# Antibody Fv variants against a lactococcin 972 family bacteriocin

The target is a bacterial protein of the lactococcin 972 family of bacteriocins.

Target sequence: MSTVWRHFAAVPITGLLLASTATIAMADTVNPPEGGVWRYGRGYSDYLHGSKKHGSSVQGVNFVRSPCVKAGSWSYARTDAAWFGNKAWYRTC

The binder is an antibody Fv with a heavy chain (HC) and a light chain (LC).

Starting design: VH: QVQLVQSGAEVKKPGASVKVSCKASGYTFTDYAHHWVRQAPGQGLEWMGYISVEVSSIKYNEKFRGKATMTSDTSASTAYMELSSLRSDDTAVYYCARSVSPLAPFDYWGQGTTVTVSS VL: DIVMTQSPSTLSASVGDRVTITCKASQDINDALAWYQQKPGKAPKLLISDADNLESGVPSRFSGSGSGTEFTLTISSLQPDDFATYFCQQYKKLPWTFGQGTKLEIK

Co-folded model of the target and the binder:
Amino acid sequence: MSTVWRHFAAVPITGLLLASTATIAMADTVNPPEGGVWRYGRGYSDYLHGSKKHGSSVQGVNFVRSPCVKAGSWSYARTDAAWFGNKAWYRTC
Amino acid sequence: QVQLVQSGAEVKKPGASVKVSCKASGYTFTDYAHHWVRQAPGQGLEWMGYISVEVSSIKYNEKFRGKATMTSDTSASTAYMELSSLRSDDTAVYYCARSVSPLAPFDYWGQGTTVTVSS
Amino acid sequence: DIVMTQSPSTLSASVGDRVTITCKASQDINDALAWYQQKPGKAPKLLISDADNLESGVPSRFSGSGSGTEFTLTISSLQPDDFATYFCQQYKKLPWTFGQGTKLEIK
């Protein structure tokens, strides 16, 4: 367990006009090292964790934070996408 | 090891300015928001504002707008806060702290910088 | 601004006691509440995030509960090291605000 002290991470989502799959993700679905399924994009961050309470957050036009939800339920965070400075986070609780 | 190291104590006269620094190490500076929190002697904690480089956001508590100016130097991994037109009621300990996002608690704090304003 | 009100302002207790500190928010903050411990001359230390999530390295005798407008920090068996001032903080809506603090004195 390399990052036991923090149960969250973030991926900056930059560049509305970039379509590269190798270096900049406009939207993605990943399996974080903390577990679960994280779906994110410009203006949204959804996280599912099967065994821990968890949450998600997103920066777009507004900043939106989900509460910690129970294991097995999706957390949702949604806002309109901004021109720049979009970012998505997930966390375990 | 995450660390926030602040500049040393300052003694100032009314009307002067002071600039407090907060040097970060052990993490990528631009991935986090950096906050300033004030604690007057014998008093509670007051949030002053934050700067977040990656999301291009600076937010002030309106109480301190015009009094405090927050900047950062990403190449030096350092946050700064300048207080202008100092008054005796600006005497306090000033902390820097980080958060993983704008709506998150402060997981690491600097040691604090005492600013004393006296004639 | 969301006002955070702690009670009591000062609490005296003995080693081994269970103590409870309450924090009330003037509006619904869901679970966006943290608890900090501050010892004299030191920076605050984060104990609890998201109302009930114990931070890494914090002793298990500390626990948090609550949601909405009312929150509780509990120390199940008070130790000498727990002498400190405790603050709650909301991070639901700007500006972030803290409770006025609870000074815990150990007899």

The site spans strands carrying the aromatic Phe63 and Trp89 and the basic Arg65, Lys87 and Arg91, together with loops carrying Lys53, Pro67, Cys68 and Phe84. Numbering is sequential along each chain, and residues without an HC or LC label belong to the target.

None of these binders has been made or tested; all structures and binding effects are predictions. Each mutant is built on and compared with the current lead, initially the starting design.

## HC D31W/S56G/S101M

All told, the HC D31W/S56G/S101M variant is predicted to bind about as well as the start, which remains the lead. HC Met101 keeps the serine's contacts with Phe63 and Trp89 and also reaches Trp5 and Ser57, while HC Trp31 adds His7. HC Gly56 gives up Phe84, however, and HC Val55 leaves Lys87. The gains and losses may cancel.

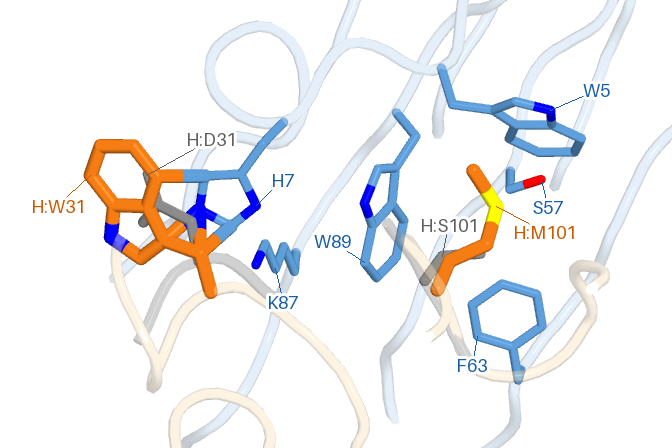
HC S101M and D31W near Trp5, His7, Phe63 and Trp89, with old side chains gray, new ones orange and target residues blue. Here and below, any dashes link polar atoms that lie close in one sampled model; a bond that most other predictions lack is treated as absent in the text.

## HC S56D/P102A

There is reason to expect that HC S56D/P102A makes binding much weaker. In the lead, HC Ser56 rests against Phe84, and HC Pro102 against Phe63 and Trp89. The mutant cannot be placed reliably on the target. Losing the proline ring may loosen CDR-H3, and aspartate may suit an aromatic neighbor poorly.

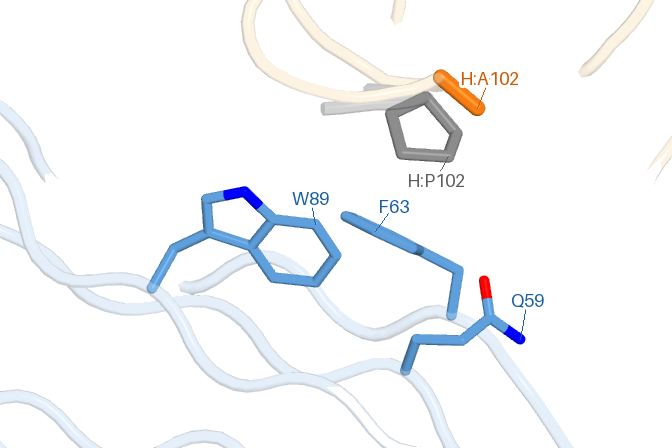
HC P102A overlaid on the lead's pose, beside Gln59, Phe63 and Trp89.

## HC D31S/S101E and LC D50Y

Predicted affinity for HC D31S/S101E with LC D50Y goes down. HC Glu101 adds a hydrogen bond to Ser57, and HC Ser31 keeps the backbone bond to Lys87. LC Tyr50 touches Arg65 and Arg91 but cannot replace the aspartate's salt bridges, and LC Asp31 also loses its bridge to Arg65. Lost charge pairing is the likeliest cost.

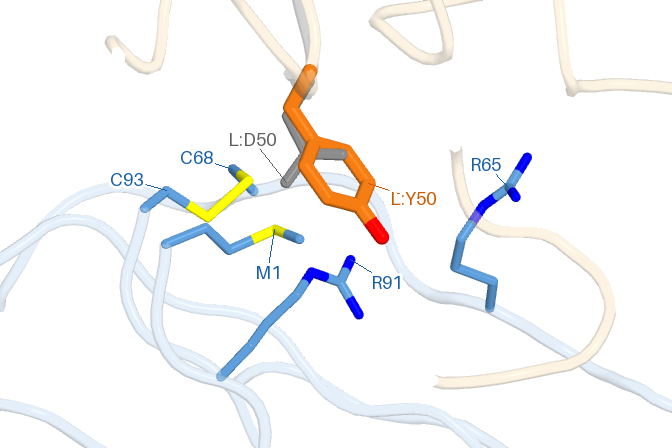
LC D50Y among Arg65, Cys68, Arg91 and Cys93.

## HC P102R and LC S56Y/Y91F

The variant combining HC P102R with LC S56Y/Y91F is predicted to bind far more weakly, and its position on the target is uncertain. In the lead, LC Tyr91 lies against Arg65 and LC Ser56 has no lasting contact. HC Arg102 replaces a compact ring with a long cation near a basic surface, a plausible mismatch, though the substitutions are not separated.

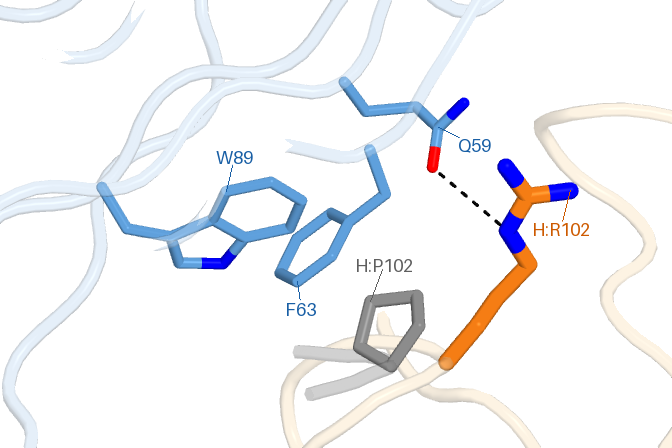
HC P102R beside Gln59, Phe63 and Trp89.

## HC Y32E/V55I and LC D31L

HC Y32E/V55I with LC D31L is expected to weaken binding greatly. Without a dependable model of the complex, only the old contacts offer clues. LC Asp31 pairs with Arg65 and hydrogen-bonds to the Cys68 backbone, and a leucine side chain can do neither. HC Ile55 also adds bulk where valine meets Gln59 and Lys87, while HC Tyr32 has no stable contact to lose.

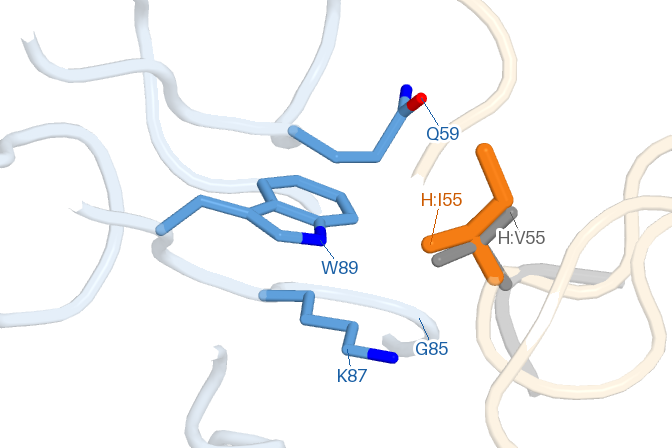
HC V55I overlaid on the lead's pose, near Gln59, Gly85, Lys87 and Trp89.

## HC L103E and LC N30Q

Predicted affinity for HC L103E with LC N30Q goes up, and this mutant becomes the current lead. The pose shifts: HC Glu103 retains Phe63 but loses the leucine's contact with Arg65, and LC Gln30 only grazes Pro67, which the asparagine lay against. These contacts do not explain the gain, although extra negative charge may suit the basic site.

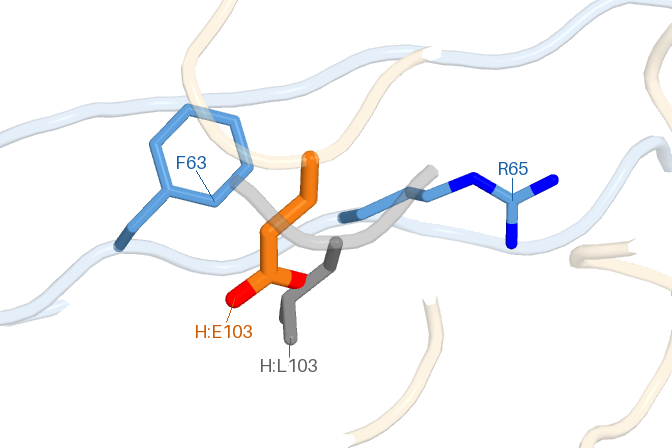
HC L103E beside Phe63 and Arg65.

## HC V55N/E103Q and LC D31W

Overall, HC V55N/E103Q with LC D31W is predicted to bind much more weakly, with no trustworthy binding geometry. HC Asn55 puts a polar group where valine meets Gln59 and Lys87. HC Gln103 and LC Trp31 each remove a negative charge, and the tryptophan may also be too large for the aspartate's place by Arg65, Pro67 and Cys68.

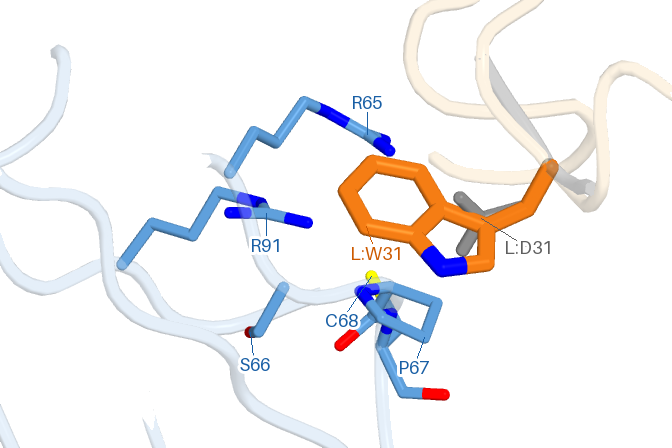
LC D31W overlaid on the lead's pose, near Arg65, Pro67 and Cys68.

## HC D31S/E54D/S101N

There is reason to expect that HC D31S/E54D/S101N makes binding stronger, and all three substitutions pass into the current lead. The Fv shifts, with the shorter HC Asp54 keeping the Lys87 salt bridge while shedding the glutamate's packing against Pro12 and Lys87. HC Ser31 and HC Asn101 preserve their predecessors' contacts, and HC Pro102 leaves Trp89. The contacts give no clear reason for the improvement.

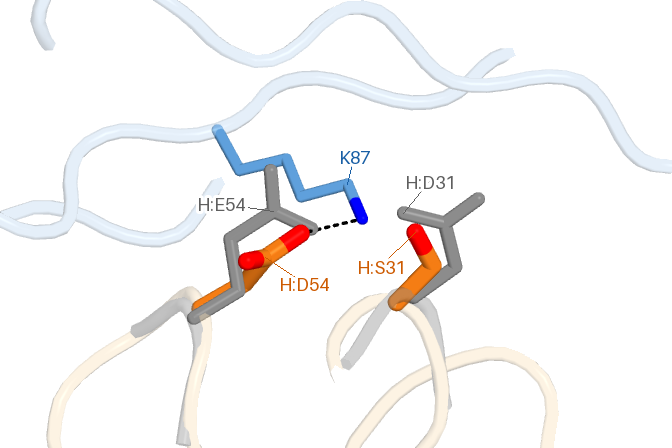
HC E54D and D31S around Lys87, with the previous lead overlaid on the new pose.

## HC D54T/S56T

Predicted affinity for the HC D54T/S56T variant falls. HC Thr56 meets Phe84 as the serine does, but HC Thr54 can only lie against Lys87, without pairing with its charge. That lysine also loses its backbone hydrogen bond from HC Ser31 and its contact with HC Val55, suggesting that the acid helps hold this region together.

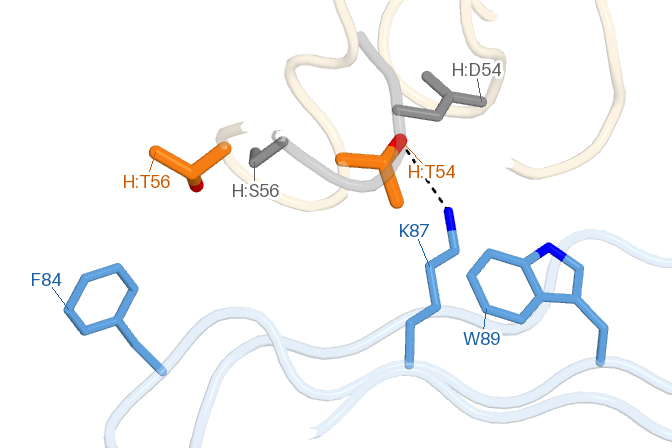
HC D54T and S56T near Phe84, Lys87 and Trp89.

## HC S31V/S56V and LC A32W

All told, HC S31V/S56V with LC A32W is computed to bind far more weakly. The valines preserve the Lys87 and Phe84 contacts, and HC Val31 adds His7. LC Trp32 presses against Arg65, which alanine only brushes. Meanwhile LC Asp31 loses its Arg65 salt bridge, LC Gln30 comes off Pro67 and HC Pro102 leaves Phe63. The indole may be displacing its neighbors.

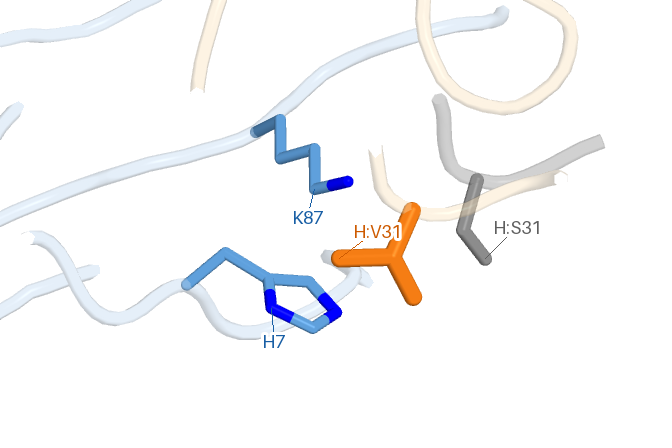
HC S31V beside His7 and Lys87.

## HC D54Q and LC S49W/D52E

HC D54Q with LC S49W/D52E is expected to make binding weaker. The framework residue LC Trp49 gains contacts with Thr3 and Cys93, and LC Glu52 maintains the Lys53 salt bridge. Neutral HC Gln54, however, scarcely reaches Lys87, and HC Ser31 again loses its backbone bond there. The parallel with HC Thr54 points to the missing acid.

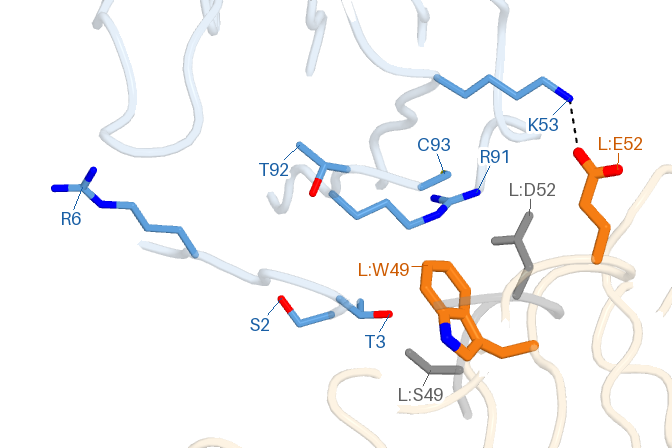
LC S49W and D52E near Thr3, Lys53 and Cys93.

## HC V100I/N101F and LC Q30I

Predicted affinity for HC V100I/N101F with LC Q30I drops sharply. HC Ile100 keeps the backbone bond to Trp89 and adds packing there and at Phe8. HC Phe101 extends beyond the asparagine's partners to Phe8, Ser57 and Arg65, and LC Ile30 stays on Pro67. The contacts do not account for the drop, though burying polar groups under a phenyl ring could be costly.

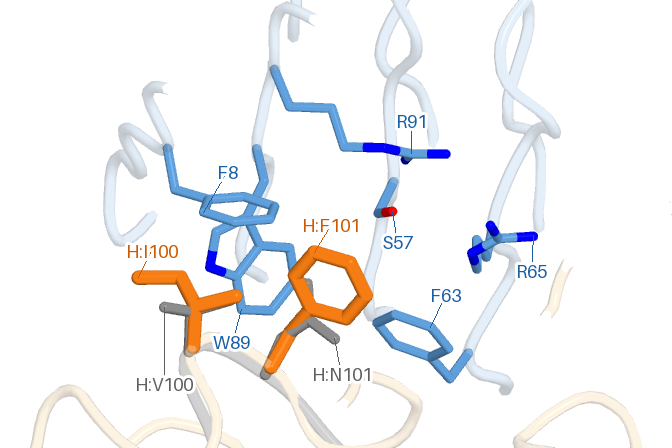
HC N101F and V100I among Phe8, Ser57, Phe63, Arg65 and Trp89.

## HC S31D/N101E and LC W96L

Taken together, HC S31D/N101E and LC W96L give a variant predicted to bind more strongly, which becomes the current lead. HC Glu101 keeps Phe63 and Trp89, hydrogen-bonds to Ser57 and forms salt bridges with Arg65 and Arg91. HC Pro102 regains Trp89, although LC Asp31 gives up its Arg65 bridge. HC Asp31 keeps the backbone bond to Lys87, and neither residue at LC position 96 steadily touches the target.

The glutamate is the likeliest contributor, though it is not isolated. It formed no such bridges in the earlier mutant carrying LC D50Y, so its value probably depends on its surroundings.

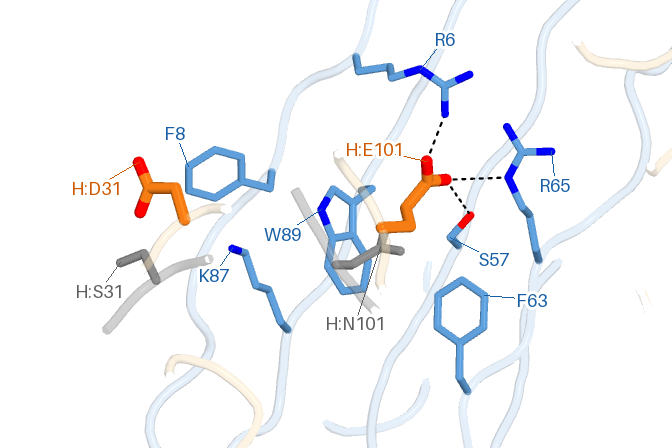
HC N101E and S31D with Ser57, Phe63, Arg65, Lys87 and Trp89.

## HC E101H/P105Y and LC D50Y

There is reason to expect that HC E101H/P105Y with LC D50Y makes binding much weaker. No reliable arrangement of the complex emerges. The substitutions remove the acids that pair with Arg65 and Arg91 in the lead, and HC Tyr105 may crowd Arg65 where proline only skims it.

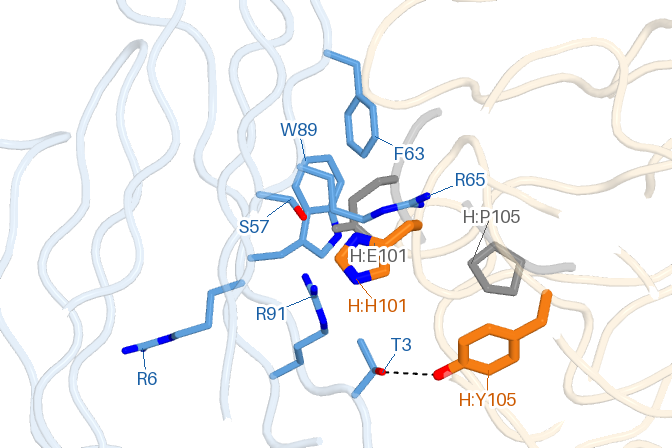
HC E101H and P105Y near Ser57, Phe63, Arg65, Trp89 and Arg91.

## HC E101Q and LC D31L/D52E

Predicted affinity for HC E101Q with LC D31L/D52E goes down steeply. HC Gln101 retains the Ser57 hydrogen bond and the aromatic contacts but loses the salt bridges, suggesting that shape alone cannot stand in for the glutamate. The pose also shifts: LC Leu31 lacks the Cys68 hydrogen bond, LC Glu52 leaves Lys53 and LC Asn53 leaves Cys93, so the cost may be shared.

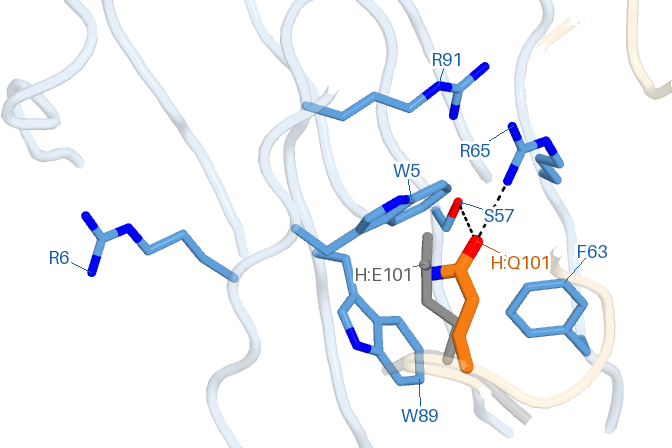
HC E101Q among Ser57, Phe63, Arg65, Trp89 and Arg91.

## HC E103Y/A104W and LC E55A

On balance, HC E103Y/A104W with LC E55A is predicted to bind far more weakly. HC Tyr103 stays on Phe63 and adds a backbone bond to Arg65, while LC position 55 has no stable contact either way. HC Trp104 lies against Arg65 and Arg91, where alanine hardly reaches, and HC Glu101 loses its Arg65 bridge. Bulk seems to disrupt charge pairing, and removing two acids may add to the cost.

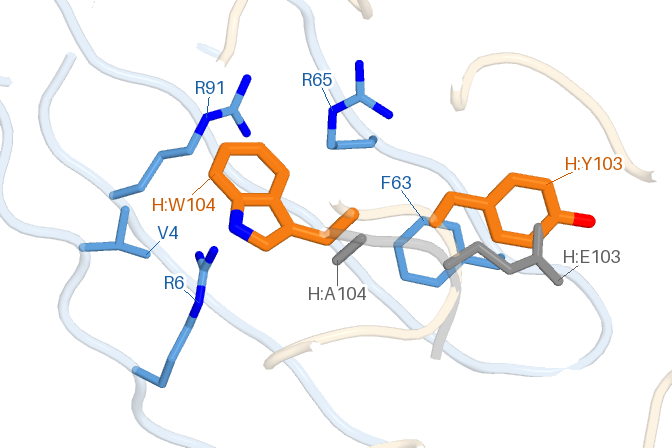
HC A104W and E103Y near Phe63, Arg65 and Arg91.

## HC P105Q and LC D52L

HC P105Q with LC D52L is expected to leave binding about the same, so the current lead stands. In a shifted pose, HC Gln105 turns a glancing contact with Arg65 into a hydrogen bond, while LC Leu52 forfeits the Lys53 salt bridge. These may offset each other, or both may matter little.

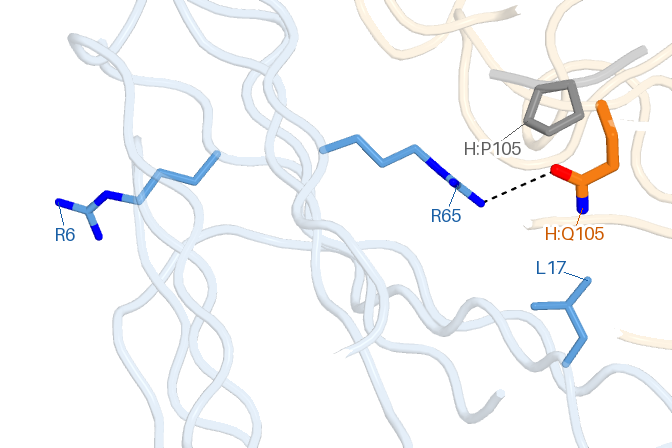
HC P105Q near Arg6, Leu17 and Arg65.

## HC S56Y and LC D31I/Y91F

Predicted affinity for HC S56Y with LC D31I/Y91F goes down. HC Tyr56 reaches Gly85 as well as Phe84, and LC Phe91 meets Arg65 more fully than the tyrosine does. LC Ile31 touches Pro67 and Cys68 but lacks the hydrogen bond to the Cys68 backbone, and LC Gln30 loses Pro67. Added nonpolar contact apparently fails to compensate.

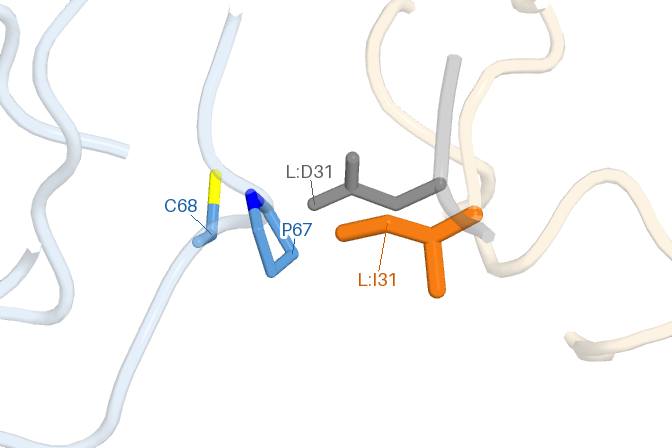
LC D31I beside Pro67 and Cys68.

## HC E54D/S101E/L103E and LC N30Q/W96L

The best design overall differs from the start by HC E54D/S101E/L103E and LC N30Q/W96L, with HC position 31 back at aspartate. It is predicted to bind far more strongly than the start, and its interface is modelled with confidence.

Final design: VH: QVQLVQSGAEVKKPGASVKVSCKASGYTFTDYAHHWVRQAPGQGLEWMGYISVDVSSIKYNEKFRGKATMTSDTSASTAYMELSSLRSDDTAVYYCARSVEPEAPFDYWGQGTTVTVSS VL: DIVMTQSPSTLSASVGDRVTITCKASQDIQDALAWYQQKPGKAPKLLISDADNLESGVPSRFSGSGSGTEFTLTISSLQPDDFATYFCQQYKKLPLTFGQGTKLEIK

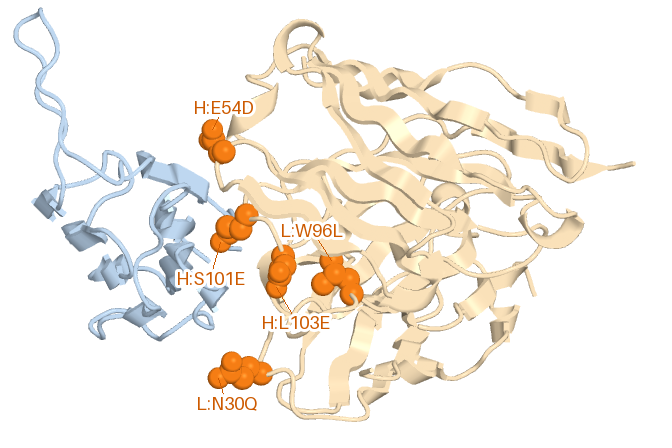
The final complex, with the target pale blue, the binder pale orange and side chains that differ from the start as orange spheres.

## What this target wants from a binder

The predictions favor acids facing the target's basic residues: HC Glu101 and LC Asp50 at Arg65 and Arg91, and HC Asp54 at Lys87. They also favor LC Asp31, which hydrogen-bonds to the Cys68 backbone; every mutant with a hydrophobic residue there fares worse. Against Phe63 and Trp89, they favor the ring of HC Pro102 and the aliphatic stem of HC Glu101, with HC Glu103 alongside Phe63.

HC position 31 appears more permissive, probably because it bonds through its backbone, and the LC Asp52 bridge to Lys53 seems dispensable, at least alongside HC P105Q.

The predictions argue against neutralizing the central acids, replacing HC Pro102, or placing large aromatics near Arg65, as at LC 32, HC 101 and HC 104. Extra contact alone is a poor guide to predicted affinity here. Since every mutant combines substitutions, these preferences are inferences from patterns across the series.